Side-chain replacements in a nanobody directed at a THUMP domain

The target is the THUMP domain of tRNA (guanine(6)-N2)-methyltransferase from Thermus thermophilus. Its site comprises a strand, parts of two helices and a loop, where leucines and alanines lie among arginines.

Target sequence: EALGLRLAHHLVLFRARLLLSREDPLGALERAALALPWPELEGAGSFRVEARREGEHPFTSPEVERRVGEALHRAYGVPVDLKRPAVRVRVDVRGEEAFLGVQL

Starting nanobody: EVQLVESGGGLVQPGGSLRLSCAASGFTSSIASVGWFRQAPGQEREFVALIYMFIGFTDYEDSAKGRFTISRDNAKNTVYLQMNSLKPEDTGVYFCAARVFDLLFGEEKIYWGQGTQVTVSS

Predicted structure:
């Protein structure tokens, strides 16, 4: 079942929570994204990934967005549109935990 | 816990075909992806192909593209590797591996089968 979380001025439906690998955290995020179904991406005109981070990490938010975005683009064939995406995929990293979902 | 049993290996002539099977049992609903790896004598275990079980996305190492096809039968909890146009350099022990995505208190886990021998020789 998906996790429901509310952040600031947006509602986000989170579908996965994982503990990040210390060895390859970006790889862990990519694999998690590919392990989940994203019905919102099927037939979508465009999408983007938005990453949020709380705490110190050996990676940046743009690196997360690029890595997960490229993986979902390859898997679903949906073009990326950073300004006006039809679907916004969220990746929130809090300490050693990460949450993946869709912004409503 | 997940257990994996490989089968389908054997001796085949160059140009021949084999289909490997990886049958999963145990807590199989948690399997996120299954991959095939091979190990030739004196070499490190190398990636061959993988499939993400839920969405069906696949990836292959370069030399396997066009010759090997990974597929799944979710009803049987089994993943297949169809190997065509086999070459002597494809010889080795083929292992399947399952990556389990654990949402509770854990990181990803990897379970390995025991391997099946593939020999391509005249």
């Amino acid at each position: 079942e998906a996790l429901g979380l509310r952040l600031a001025h947006h509602l986000v439906l989170f579908r996965a929570r994982l503990l990040l690998s210390r060895e390859d955290p970006l790889g862990a995020l990519e694999r998690a994204a590919l392990a989940l179904p994203w019905p919102e991406l099927e037939g979508a005109g465009s999408f983007r990934v938005e990453a949020r981070r709380e705490g110190e990490h050996p990676f940046t938010s743009p690196e997360v967005e690029r890595r997960v975005g490229e993986a979902l683009h390859r898997a679903y064939g949906v073009p990326v549109d950073l300004k006006r995406p039809a679907v916004r995929v969220r990746v929130d990293v809090r300490g050693e935990e990460a949450f993946l979902g869709v912004q409503l | 816990e997940v257990q994996l049993v490989e089968s389908g290996g054997g001796l085949v002539q160059p140009g021949g075909s084999l289909r490997l099977s990886c049958a999963a049992s145990g807590f199989t609903s948690s399997i996120a992806s299954v991959g095939w790896f091979r190990q030739a004598p004196g070499q490190e275990r190398e990636f061959v192909a993988l499939i993400y079980m839920f969405i069906g996305f696949t990836d292959y190492e370069d030399s396997a593209k066009g010759r090997f096809t990974i597929s799944r039968d979710n009803a049987k909890n089994t993943v297949y590797l169809q190997m065509n146009s086999l070459k002597p350099e494809d010889t080795g022990v083929y292992f399947c591996a399952a990556r389990v995505f654990d949402l509770l208190f854990g990181e990803e886990k990897i379970y390995w089968g025991q391997g099946t021998q593939v020999t391509v020789s005249s």

Every structure and binding effect described here is predicted by computation rather than measured. Numbering is sequential along each chain, without an antibody scheme, and residues belong to the nanobody unless assigned to the target.

Initially, the CDR2 loop rests on the target's Leu34, Pro37 and neighbouring helical residues, while CDR3 spans target Ala16, Leu18, Arg31 and Ala32. Each trial modifies the working design, the best so far, and is compared with it.

1. Alanine in place of Ser33 in CDR1, with glutamate in place of both Gly106 and Lys109 in CDR3, is strongly disfavored by the calculation. Of the old residues, only Gly106 reaches the target, grazing its Leu19. The variant has no reliable modelled pose, so contacts cannot locate the cause.

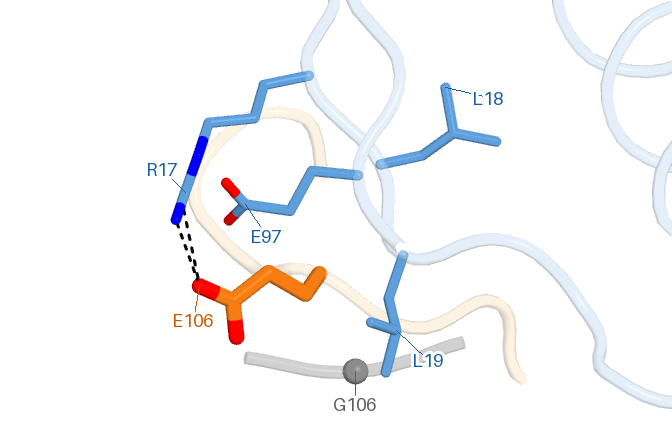
Glutamate (orange) in place of Gly106 (gray), with target Arg17, Leu18, Leu19 and Glu97 (blue). Dashes in these pictures mark polar contacts in a single prediction; the text follows the consensus of the predictions, so the two can differ.

2. Arginine in place of Phe54, tyrosine in place of Arg99 and isoleucine in place of Phe101 give a far poorer predicted binder. Position 54 stays on target Pro37, but Tyr99 only brushes target Arg31, against which Arg99 rests. Ile101 exchanges phenylalanine's contacts with target Ala16, Leu18 and Ala32 for target Arg31. The lost nonpolar packing may outweigh new backbone hydrogen bonds to target Arg17.

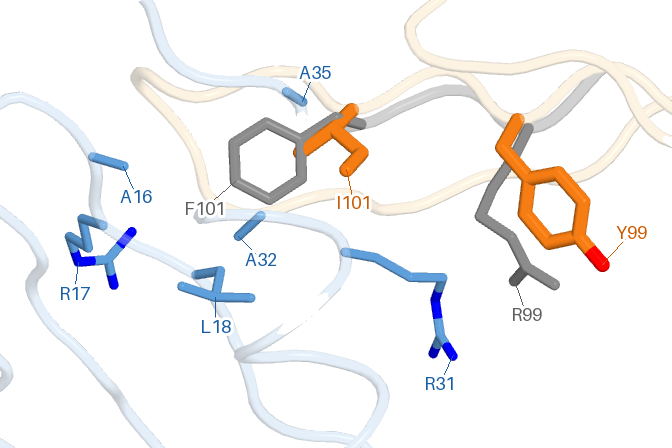
Isoleucine in place of Phe101 and tyrosine in place of Arg99, with target Ala16, Leu18, Arg31 and Ala32.

3. Arginine in place of Phe54 alone is predicted to boost binding, and enters the working design. Both side chains lie against target Pro37, so the contacts do not explain the gain. The result suggests that the harm in trial 2 comes from the CDR3 replacements.

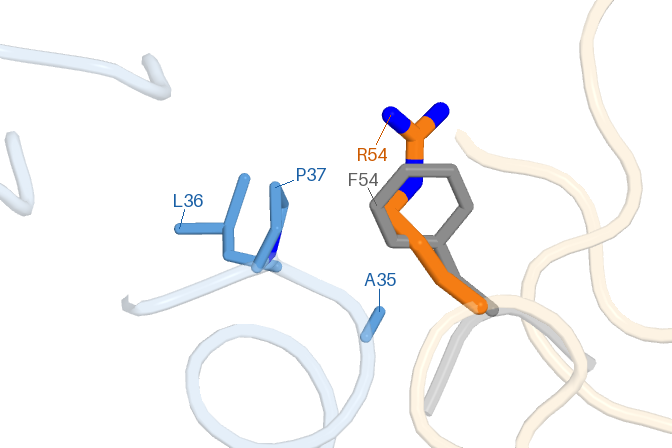
Arginine in place of Phe54, with target Ala35, Leu36 and Pro37.

4. Proline in place of Gly106 is predicted to be slightly harmful and is set aside. It preserves the backbone hydrogen bond with target Leu19 and adds packing against target Arg17 and Leu18, while Phe101 trades target Ala32 for target Ala16. The rigid ring may shift the loop unfavorably.

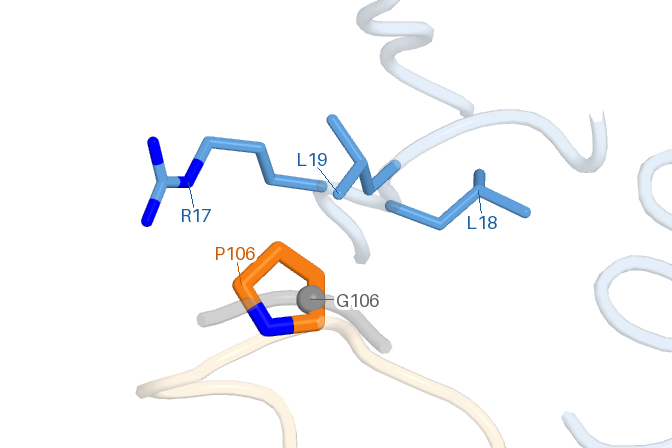
Proline in place of Gly106, with target Arg17, Leu18 and Leu19.

5. With arginine in place of Glu108, the nanobody is expected to be a much weaker binder. Glutamate forms a salt bridge with target Arg31, whereas the variant cannot be placed with confidence. Reversing the charge probably turns attraction into repulsion, and Glu108 stays.

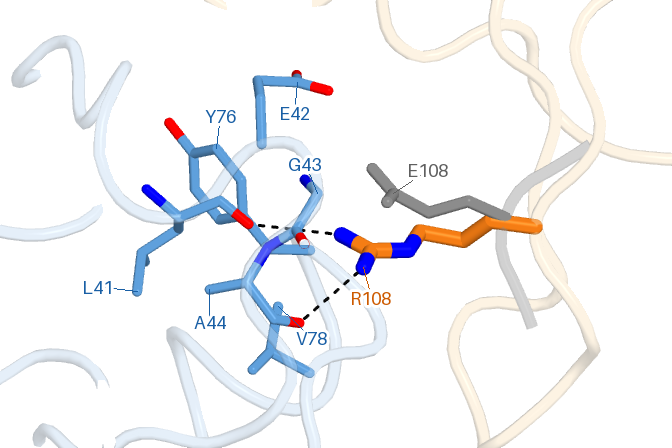
Arginine in place of Glu108, with the old binder laid onto the new pose and target Leu41, Glu42, Tyr76 and Val78 drawn.

6. Tyrosine in place of Phe101 and leucine in place of Glu107 are predicted to be harmless but no improvement, and are not retained. Tyr101 hydrogen-bonds to the backbone of target Ala32, and Leu107 settles against target Leu19, which glutamate only skims. Lost packing, between position 101 and target Ala35 and between Ile55 and target Leu34, may cancel these gains.

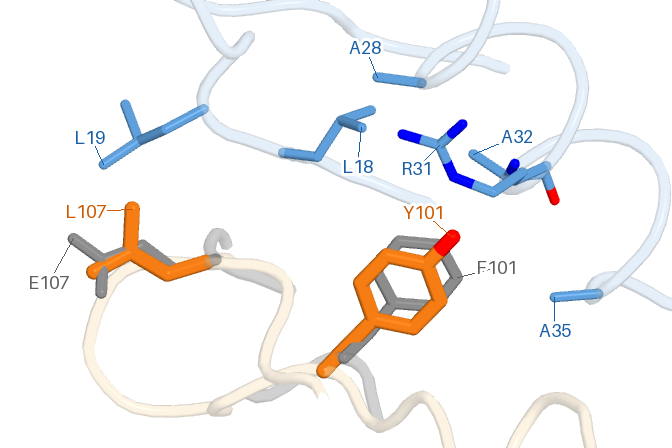
Tyrosine in place of Phe101 and leucine in place of Glu107, with target Leu19, Ala32 and Ala35.

7. Threonine in place of Val34, phenylalanine in place of Leu103 and isoleucine in place of Phe105 yield a better predicted binder, which becomes the working design. Where Leu103 has no stable contact, Phe103 covers target Ala16, Ala32 and Leu36 and pairs its backbone with that of target Arg17. The Ile105 backbone also hydrogen-bonds to that arginine, which Phe105 merely grazes; position 34 makes no lasting contact. The new ring plausibly fills nonpolar space between strand and helix, although its contribution is not isolated.

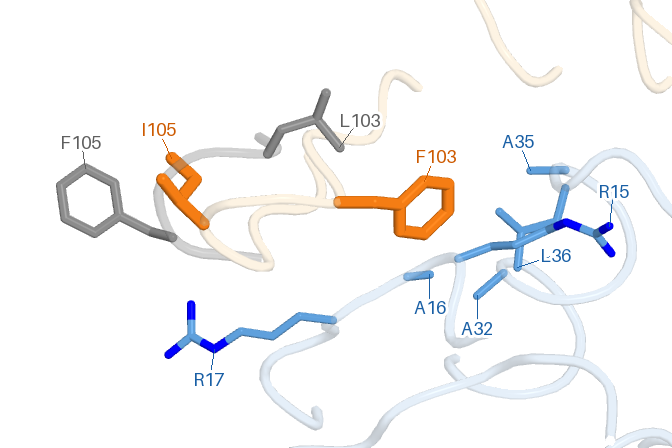
Phenylalanine in place of Leu103 and isoleucine in place of Phe105, with target Ala16, Arg17, Ala32 and Leu36.

8. Tryptophan in place of both Tyr52 and Arg99, with alanine in place of Leu104, is predicted to diminish binding, and the set is dropped. Position 52 extends its reach from target Leu34 to include target Arg31 and Ala35, and position 99 remains against target Arg31. Position 104 loses its backbone hydrogen bond to target Arg17. Either that loss or the added bulk could be responsible.

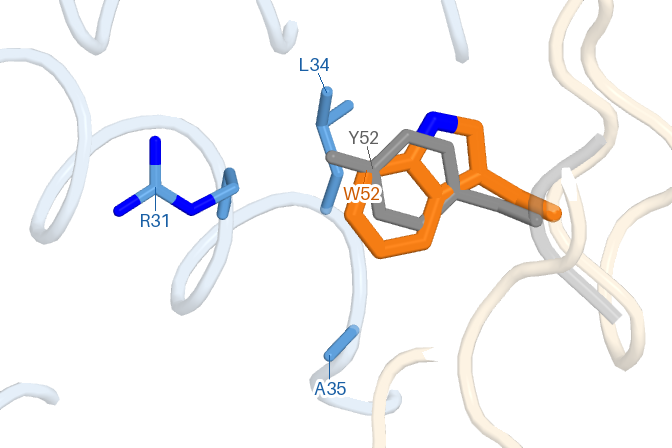
Tryptophan in place of Tyr52, with target Arg31, Leu34 and Ala35.

9. Tyrosine in place of Arg99 alone is disfavored by the calculation, leaving the working design unchanged. It keeps the packing against target Arg31 and removes a close pairing of positive charges, while Arg54 gains hydrogen bonds to target Leu36 and Tyr76. However, Ile55 leaves target Tyr76 and Phe101 leaves target Ala35, which may cost more.

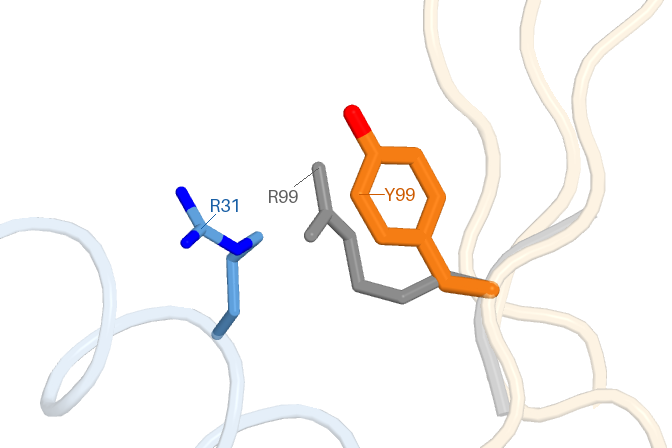
Tyrosine in place of Arg99, with target Arg31.

10. Tyrosine in place of Arg99, serine in place of Val100 and isoleucine in place of Phe101 are together predicted to be harmful, and are discarded. Tyr99 hydrogen-bonds to target Arg31, and position 100 has no stable contact either way. Ile101 keeps target Leu18 and Ala32 but loses target Arg31 and Ala35, suggesting that it covers this surface less well than a ring.

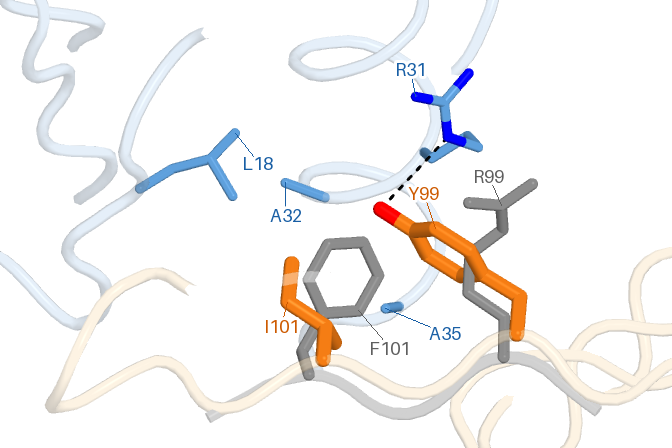
Isoleucine in place of Phe101 and tyrosine in place of Arg99, with target Leu18, Arg31, Ala32 and Ala35.

11. With alanine in place of Arg54, arginine in place of Leu104 and proline in place of Ile105, a far weaker binder is expected, and none is kept. The short alanine no longer reaches target Pro37. Position 105 retains its backbone hydrogen bond to target Arg17, but positions 103 and 104 lose theirs, and Phe101 sheds some packing. Both loops appear to loosen.

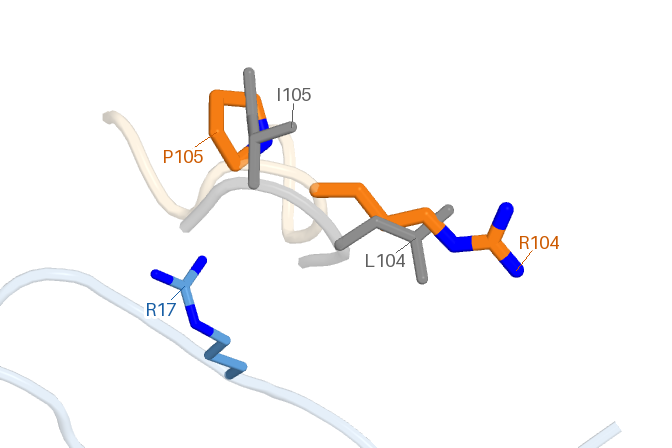
Proline in place of Ile105 and arginine in place of Leu104, with target Arg17.

12. Alanine in place of Ser33, tyrosine in place of Arg99 and serine in place of Val100 are favored by the calculation and carried forward. As in trial 9, Tyr99 meets target Arg31 without charge repulsion and Arg54 hydrogen-bonds to target Leu36 and Tyr76, but here Ile55 and Phe101 keep their packing. Positions 33 and 100 have no persistent target contact before or after, so they may help the loops accommodate tyrosine.

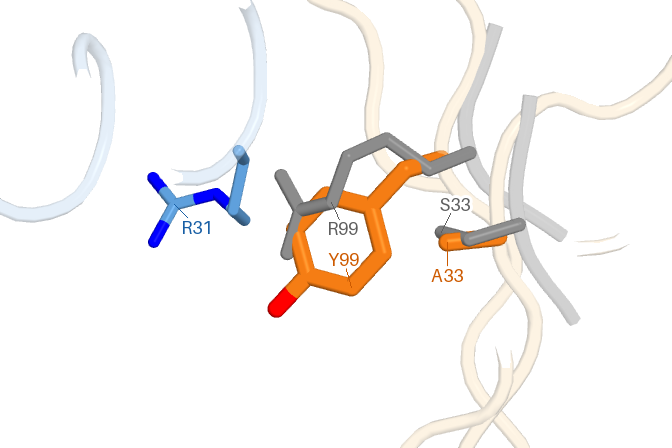
Tyrosine in place of Arg99 and alanine in place of Ser33, with target Arg31.

13. Serine in place of Ala33, isoleucine in place of Phe101 and arginine in place of Ile105 make a poorer predicted binder, which is set aside. Ile101 only skims target Leu18, Arg31, Ala32 and Ala35, all covered by phenylalanine, and Arg54 loses its hydrogen bonds. The backbone at 105 still bonds to target Arg17. Thinner packing at 101 is again a plausible contributor.

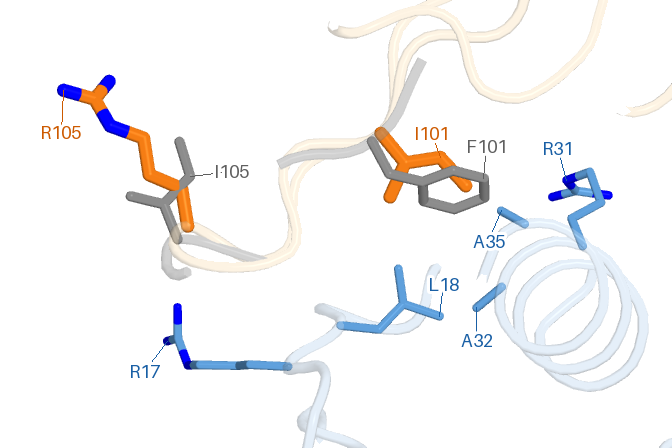
Isoleucine in place of Phe101 and arginine in place of Ile105, with target Arg17, Leu18, Arg31, Ala32 and Ala35.

14. Tyrosine in place of Arg54, tryptophan in place of Phe57 and glutamine in place of Gly106 are predicted to diminish binding greatly, and are rejected. All the old residues engage the target: Arg54 at its Leu36, Pro37 and Tyr76, Phe57 at its Leu34, Arg74 and Ala75, and Gly106 at its Leu19. No dependable pose emerges for the variant, and the harm cannot be apportioned.

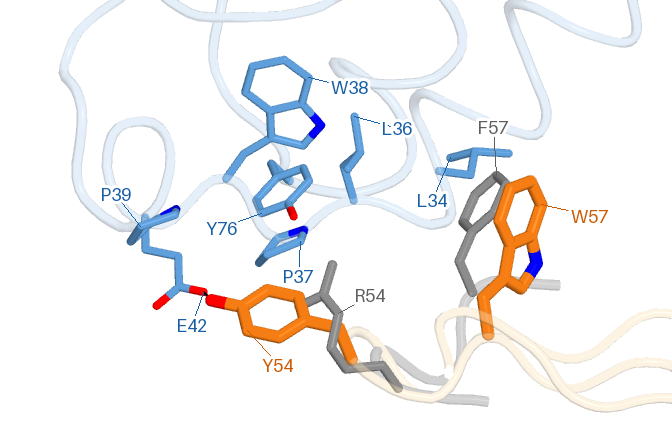
Tyrosine in place of Arg54 and tryptophan in place of Phe57, with target Leu34, Leu36, Pro37 and Tyr76.

15. Lysine in place of Met53 and arginine in place of Leu104 are predicted to be helpful and are adopted. Before and after, position 53 lacks stable contact and position 104 only brushes target Arg17. Phe103 gains packing against target Ala35, which hints at an indirect effect, but the contacts leave the gain largely unexplained.

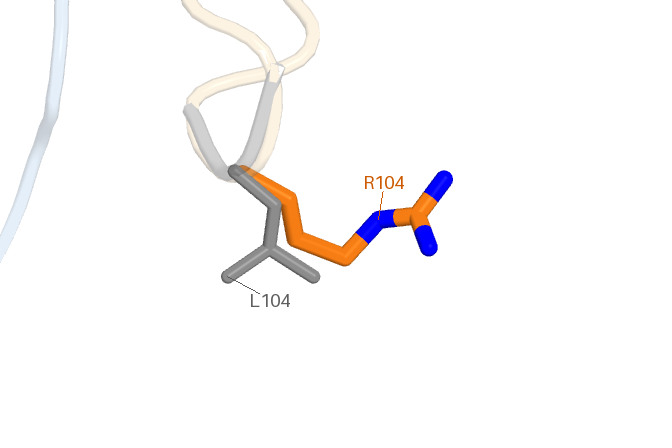
Arginine in place of Leu104, with no target residue near enough to draw.

The design from trial 15 is the best overall and a far better predicted binder than the start. It carries Ala33, Thr34, Lys53, Arg54, Tyr99, Ser100, Phe103, Arg104 and Ile105.

Final nanobody: EVQLVESGGGLVQPGGSLRLSCAASGFTSSIAATGWFRQAPGQEREFVALIYKRIGFTDYEDSAKGRFTISRDNAKNTVYLQMNSLKPEDTGVYFCAAYSFDFRIGEEKIYWGQGTQVTVSS

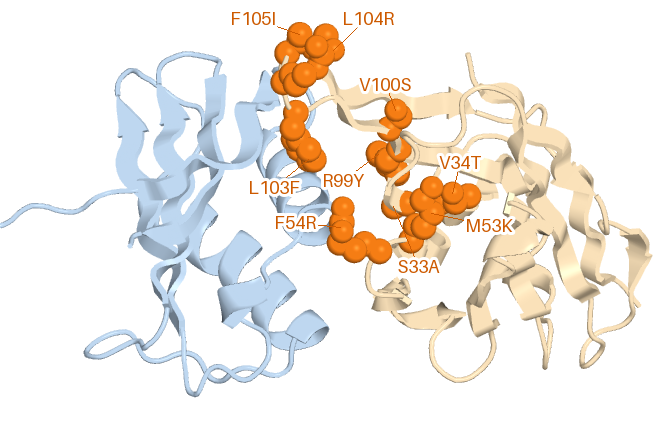
The final complex, with the target pale blue, the binder pale orange and side chains that differ from the start as orange spheres.

The predictions favor aromatic rings at 101 and 103, covering the nonpolar surface of target Ala16, Leu18, Ala32, Ala35 and Leu36. Alongside them, the CDR3 backbone hydrogen-bonds to target Arg17 and Leu19, with glycine preferred at 106. Target Arg31 is best met by an acidic side chain at 108, while tyrosine at 99 is favored only in company with Ala33 and Ser100. In CDR2, the favored arrangement has arginine at 54 beside target Pro37, aromatic Tyr52 and Phe57 on target Leu34, nonpolar Ile55 on target Tyr76 and acidic Asp59 paired with target Arg74.

The calculations argue most clearly against a positive charge at 108. Isoleucine at 101, glutamate or glutamine at 106, alanine or tyrosine at 54 and tryptophan at 52, 57 or 99 also warrant caution, although each is disfavored only as part of a combination.